The starting design is a 68-residue minibinder that lays two helices against the transcriptional regulator MraZ from an unclassified candidate division Zixibacteria organism. All structures and binding outcomes described here come from computation, not measurement.

Target sequence: MWVKKEIFILAGFKGSYKHIIDQKGRINIPAKFRRAPGTPESYVVTRGLNGCLYVFPVDEWEKVEVKLRSLKQTDPDALYYLRKTLPNTNDVQVDKQGRINIPSNLIKLAGLEKEVLIIGALDRMEIWSPDNFKKYLEECPKTYEEVAREILI

Starting binder: SYEEEALDEFFDFLMEIVNYIFENLLAEARANGDEELVEIYEDLQEDAQNFLTELEAYIYDLFFGDQQ

This is the structural model for those sequences.
Amino acid sequence: MWVKKEIFILAGFKGSYKHIIDQKGRINIPAKFRRAPGTPESYVVTRGLNGCLYVFPVDEWEKVEVKLRSLKQTDPDALYYLRKTLPNTNDVQVDKQGRINIPSNLIKLAGLEKEVLIIGALDRMEIWSPDNFKKYLEECPKTYEEVAREILI
Amino acid sequence: SYEEEALDEFFDFLMEIVNYIFENLLAEARANGDEELVEIYEDLQEDAQNFLTELEAYIYDLFFGDQQ
């Protein structure tokens, strides 16, 4: 009997894809990011750092939720974060055509127009305005090499 | 409006046809173990999906969009 834990060690989200958001706020999930084609699947869309959106599979969101529940309720910073984040957090389902519907408040918050950039970030996808992503990288005060030496190599 | 709904339904139908075609092509390529062909079909499907979305937006703007 195989168990979900053995499948659990498979690859995290990686890569970058340009997609089109339609007038109803729908985008197709990149084929390589789909879990079980042909079955219903659900994600949690929330505001991300630096003006993007985070899109978590439900099982990854459960891990985030455990962490959020561990925050001290009397900490003003924790309360502020929860109150700015959770009202902008929505469950979305993948429709029969492989699309998720991004709520309009999140579209506006992230500055999404017609073209969007969907990137993998291991436990989640991120949705960016292409221009905002470019600006974010250009405004980083350190080079890639400087950061890489501090973190990995 | 009814016309806007009809346009949306027409393009949802076209999307369904595109996805049906590529899902069958992908199923065959995967059964043959042809990973290179799978990647090609996945890229083409995404291109077709984006094309239909952009075409719908263009037609919508042409018929229902406010000028300026």

On binder helix 1, Asp8 and Asp12 form salt bridges with a basic target patch comprising Lys24, Arg26 and Arg99, while Met15 and Asn19 meet target Gln97. Helix 2 runs from target Lys32 and Ala31, past the Lys18–Ile20 strand, to Gln23 and Lys114. Each variant is built on and compared with the best design so far, called the reference.

E39L with E56N produces essentially unaltered predicted binding. The swaps remove a salt bridge to target Lys32 and a like charge beside target Asp22. Loss and relief may offset each other, but the variant cannot be placed reliably enough to tell.

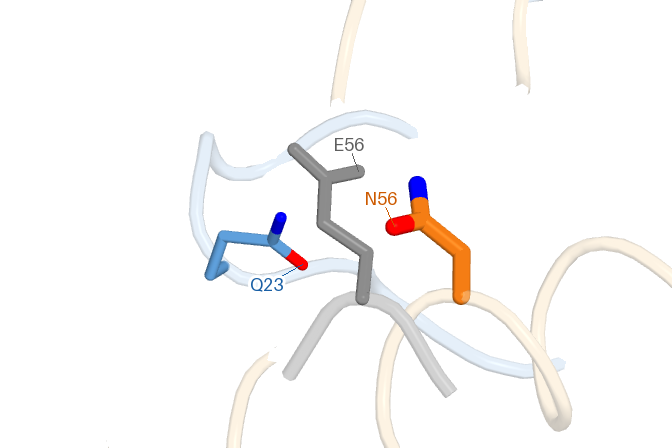
The E56N swap near target Gln23, with the old side chain gray, the new one orange and target residues blue. Each close-up shows one of several predicted models, with close polar atoms joined by dashes; a bond that most other predictions lack is treated as absent in the text.

Once E16D and E54P are made, the modelled grip loosens. Binder Glu16 only grazes target Lys96 and Gln97, whereas Glu54 pairs with target Lys114. The new contacts are uncertain, but proline cannot keep that salt bridge and probably disturbs helix 2.

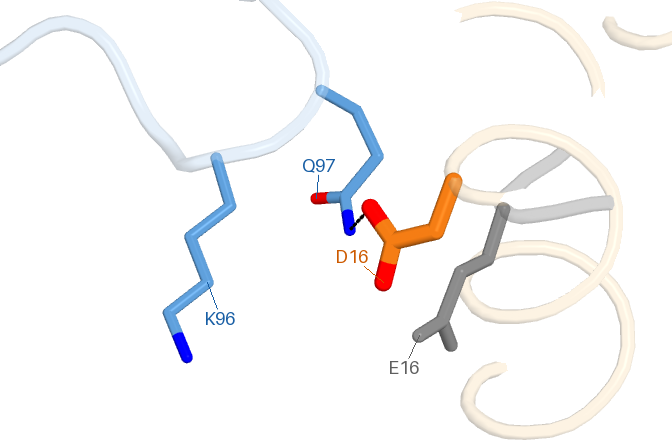
E16D with target Lys96 and Gln97.

Computationally, the variant carrying Q49Y and N50D binds less favorably than the reference. Binder Gln49 rests against target Asn28, and Asn50 hydrogen-bonds to the backbone of target Lys18 and Ile20. No dependable pose emerges; aspartate's inability to donate a side-chain hydrogen bond is one possible cause, and tyrosine's bulk another.

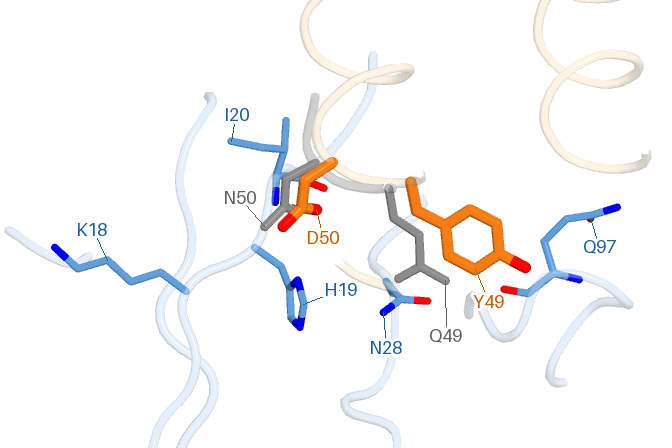
Q49Y and N50D with target Lys18, His19, Ile20, Asn28 and Gln97.

A57W yields much tighter predicted binding. Alanine scarcely reaches target Gln23, but tryptophan lies against Asp22, Gln23 and Lys114 and hydrogen-bonds to the backbone of Ile21. The indole apparently fills vacant space while supplying a donor. The salt bridge to target Lys114 passes from binder Glu54 to Asp61. This variant becomes the reference.

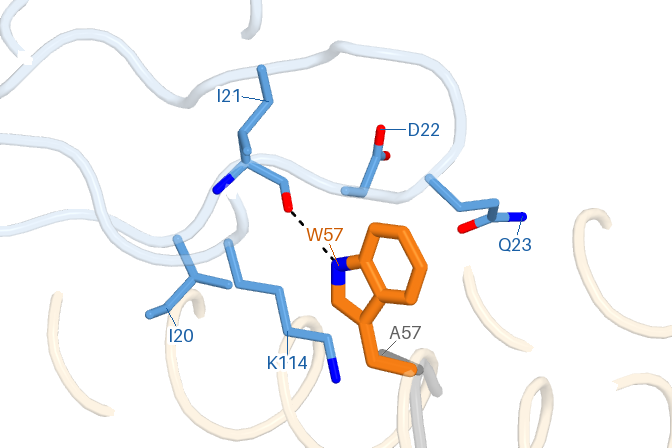
A57W with target Ile20, Ile21, Asp22, Gln23 and Lys114.

With T53I and W57E, the binder is expected to hold the target far more loosely. Binder Thr53, which sits against target Ile20 and Asp22, grows larger and loses its hydroxyl, while the indole gives way to an acid. The pose is unresolved, but losing the ring and adding negative charge near target Asp22 plausibly contribute.

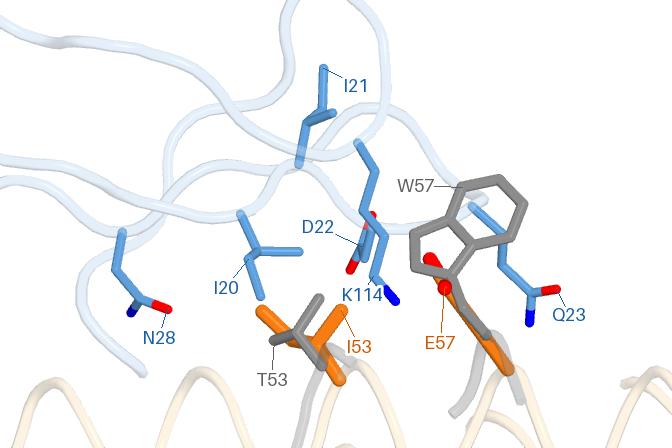
T53I and W57E with target Ile20 through Gln23, Asn28 and Lys114.

The N50E variant compares unfavorably in computed binding. Glutamate keeps the hydrogen bond to the backbone of target Ile20 and adds one to His19, but drops the bond to the Lys18 backbone. Target Lys114 also switches back to binder Glu54. The strand seems to prefer a short amide that can both donate and accept.

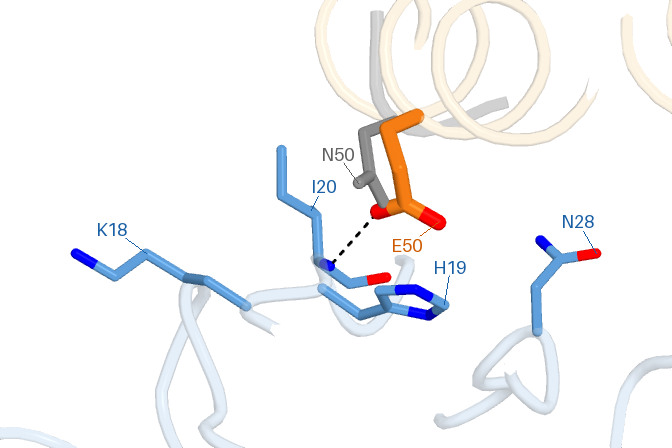
N50E with target Lys18, His19, Ile20 and Asn28.

Combining N19L and E46F produces much weaker predicted binding. Binder Asn19 hydrogen-bonds to target Gln97, and Glu46 to the backbone of target Ala31. Neither hydrophobic side chain can make such a bond, a likely explanation, although the variant has no trustworthy placement.

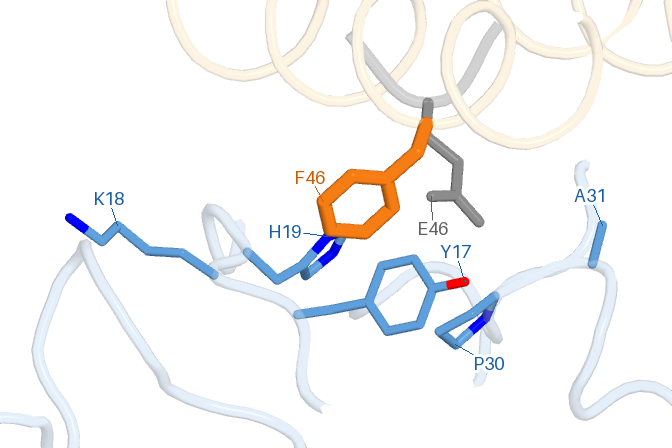
E46F with target Tyr17, Lys18, His19, Pro30 and Ala31.

Once D61E is made, the modelled grip stays about the same. The longer acid gives up the salt bridge to target Lys114 and finds no lasting partner, suggesting that this pairing contributes little.

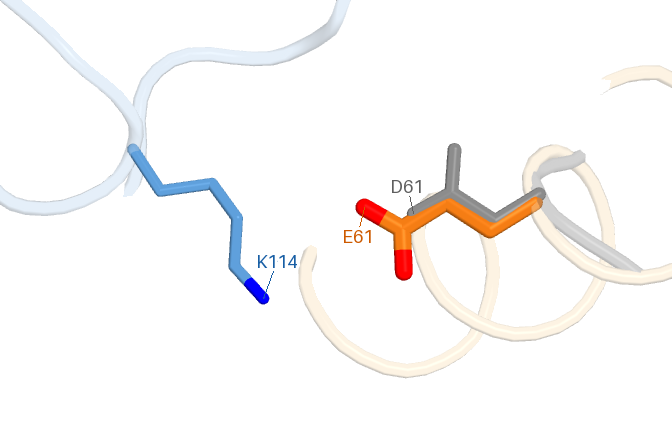
D61E with target Lys114.

Computationally, the variant with E23D and E46N binds far more favorably. Binder position 23 stays clear of the target, and Asn46 keeps the hydrogen bond to the backbone of target Ala31 with a shorter, neutral side chain. Binder Asp12 and Glu16 now engage target Gln97, while Asn19 loses a hydrogen bond to it and the salt bridges from Glu42 and Asp61 lapse. These mixed changes do not clearly explain the gain, and neither swap is isolated. Both enter the reference.

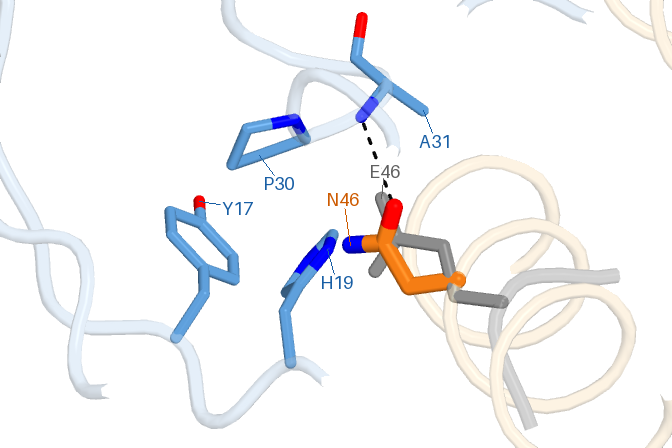
E46N with target Tyr17, His19, Pro30 and Ala31.

The result of E39R with E56D is much weaker predicted binding. Binder Glu39 only brushes target Lys32, and arginine makes no lasting contact. Asp56 retains a hydrogen bond to target Gln23, but binder Glu16 lets go of Gln97. That loss may matter, as may placing a positive charge near the target lysine.

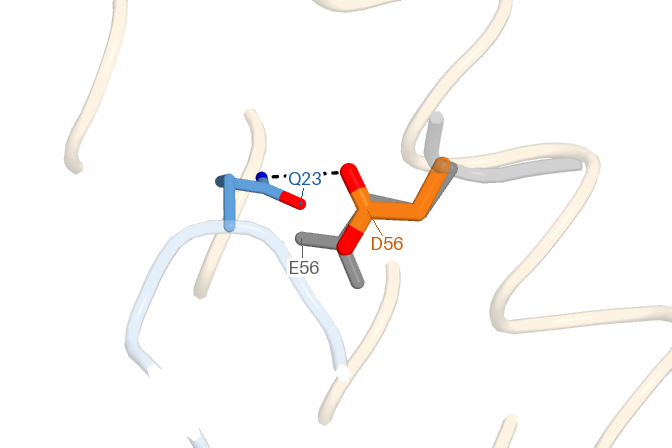
E56D with target Gln23.

After M15L, the binder is expected to grip about as tightly as the reference. Leucine keeps methionine's contact with target Gln97 and also reaches Arg99, while binder Glu16 loses its hydrogen bond to Gln97. Either hydrophobic side chain appears adequate.

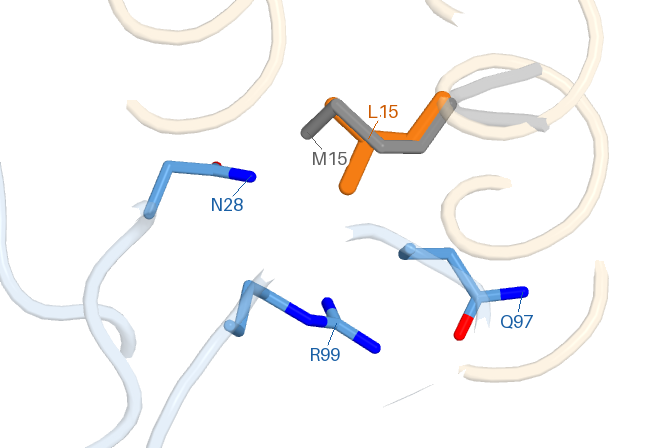
M15L with target Asn28, Gln97 and Arg99.

In the model, the T53S variant binds less favorably. Serine still meets target Ile20 but no longer Asp22, and helix 1 rearranges its contacts with target Gln97. Threonine's methyl group probably helps fill this spot.

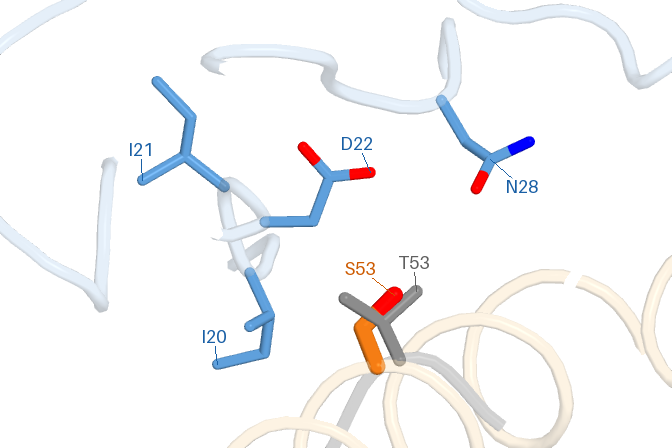
T53S with target Ile20, Ile21, Asp22 and Asn28.

I40K gives weaker predicted binding. Neither side chain makes sustained contact with the target, so interface contacts do not explain the result. Isoleucine may support the binder's own fold.

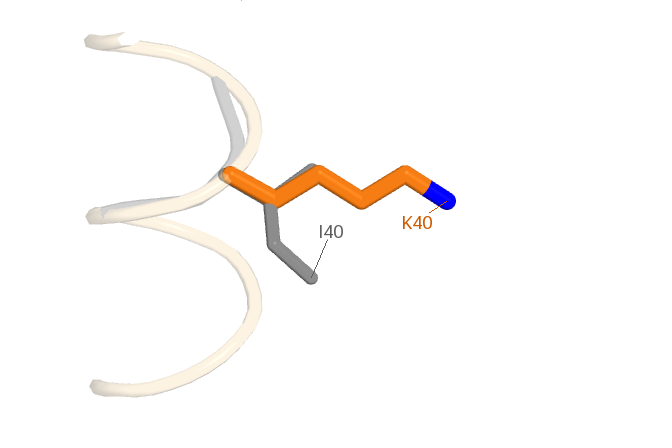
I40K, with no target residue near enough to draw.

Once D8E and D43L are made, the modelled grip is far looser. Binder Glu8 preserves the salt bridges to target Lys24 and Arg26, while Leu43 loses aspartate's glancing contact with target Tyr17. Binder Asn46 moves from target Ala31 toward Tyr17, Lys18 and His19, and binder Glu42 and Glu56 lose contacts with Ala31 and Gln23, respectively. Helix 2 may be less well seated, though neither swap can be singled out.

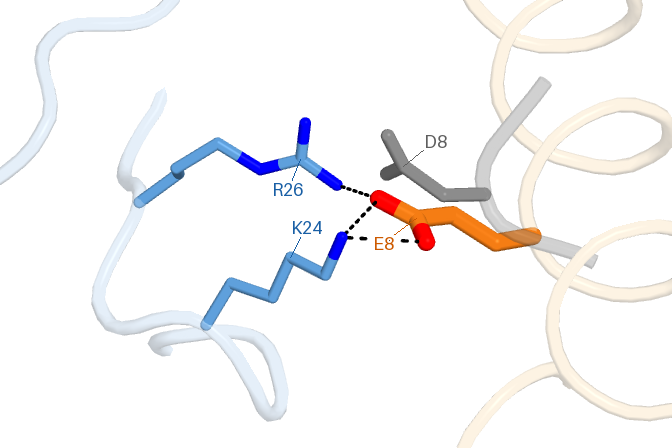
D8E with target Lys24 and Arg26.

Computationally, the variant carrying E16D and E54M binds more favorably. Binder Asp16 keeps the hydrogen bond to target Gln97 and adds a salt bridge to Lys96. Met54 maintains contact with target Ile20 without glutamate's like charge near target Glu115, and binder Glu39 and Asp61 regain their salt bridges. Either swap could help, and the result points to proline as the likelier liability in the earlier E16D variant. Both join the reference.

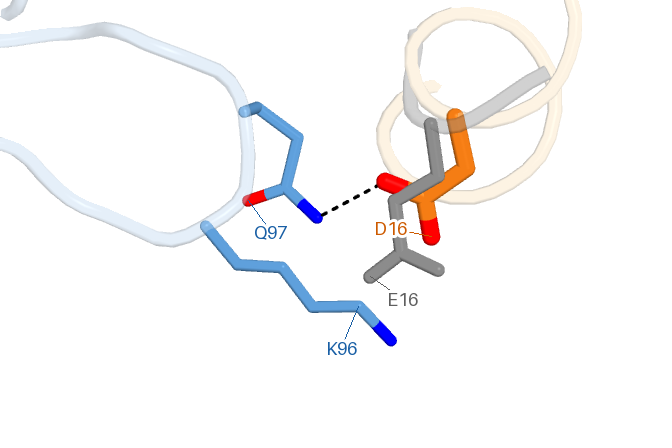
E16D with target Lys96 and Gln97.

E56Q with Y60W leaves predicted binding about level. Binder Gln56 removes the like charge beside target Asp22 but also the hydrogen bond to Gln23, possibly an even trade. Trp60 lies against target Gln23 as tyrosine does, and the salt bridge from binder Glu39 disappears without evident cost.

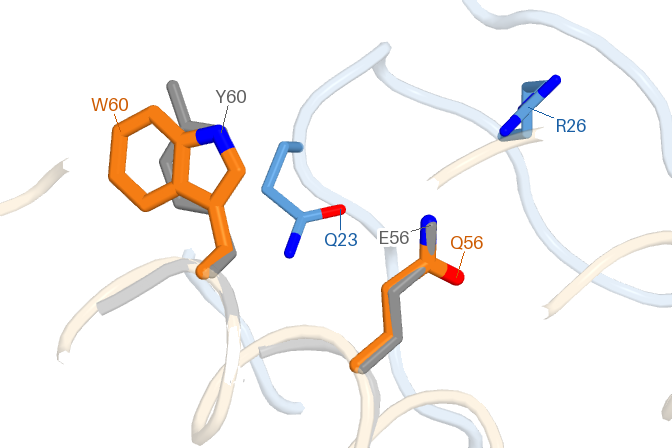
E56Q and Y60W with target Gln23 and Arg26.

With D12L and E56L in place, the expected grip is looser. Binder Leu12 still contacts target Gln97 but cannot pair with Arg99. Leu56 sheds the like charge but only skims target Gln23. Since the Gln56 variant tolerates losing that hydrogen bond, the missing salt bridge is the likelier cause, though this remains an inference.

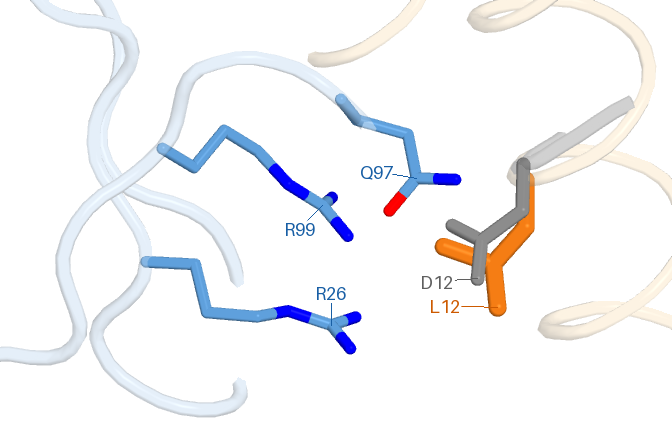
D12L with target Arg26, Gln97 and Arg99.

The variant with N46H and Q49N compares very unfavorably in computed binding. Binder His46 abandons target Ala31 for Tyr17, His19 and the Lys18 backbone, while Asn49 stays against target Asn28. Binder Asp12 gains a salt bridge to target Arg26, but Asp16 loses its hydrogen bond and Glu39 its salt bridge. The move away from Ala31 resembles that in the D8E and D43L variant, suggesting that this anchor matters.

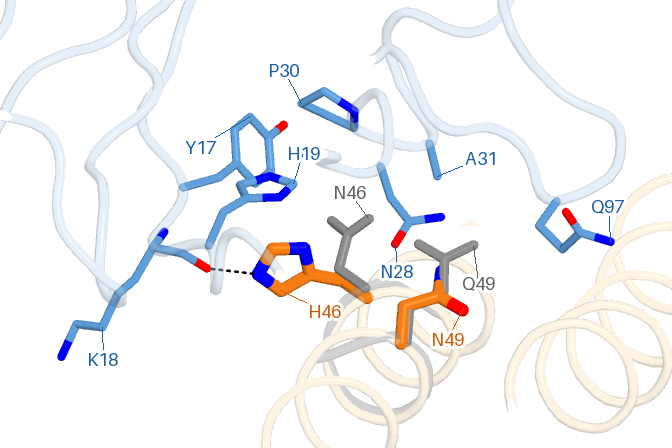
N46H and Q49N with target Tyr17, Lys18, His19, Asn28 and Ala31.

L26I produces little change in predicted binding. Neither side chain holds a contact with the target, and the conservative swap appears tolerated within helix 1.

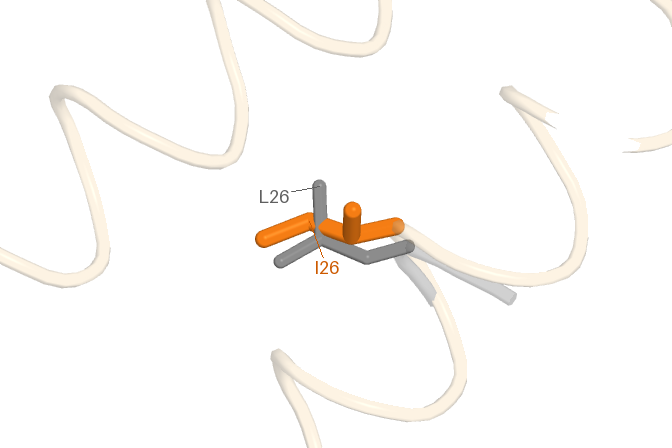
L26I, with no target residue in drawing range.

The best design overall carries E16D, E23D, E46N, E54M and A57W. It has a confidently modelled interface and is predicted to bind far better than the start.

Final binder: SYEEEALDEFFDFLMDIVNYIFDNLLAEARANGDEELVEIYEDLQNDAQNFLTMLEWYIYDLFFGDQQ

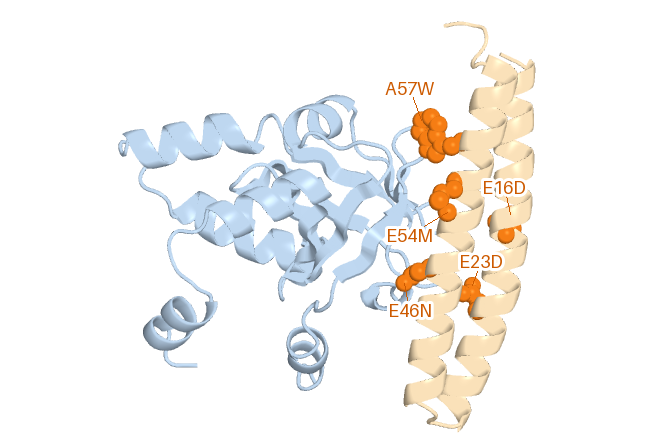
The final complex, with the target pale blue, the binder pale orange and side chains that differ from the start as orange spheres.

On binder helix 2, the predictions most clearly favor tryptophan at 57, covering target Asp22, Gln23 and Lys114 and bonding to the Ile21 backbone. They also favor asparagine at 50 for the Lys18–Ile20 backbone, and threonine over serine at 53. With evidence only from paired swaps, they favor asparagine at binder position 46 beside target Ala31 and methionine at 54 against Ile20. On helix 1, the favored design presents aspartates at 8, 12 and 16 to the target's lysines and arginines, with methionine or leucine at 15 against Gln97. Binder position 60 accommodates tyrosine or tryptophan, and the salt bridges from 39 and 61 appear dispensable.

The predictions disfavor an acid at binder position 50 and lysine at 40. Paired swaps also caution against proline within helix 2, rings at 46, an acid at 57, arginine at 39, leucine in place of Asp12, and changes that draw Asn46 away from target Ala31.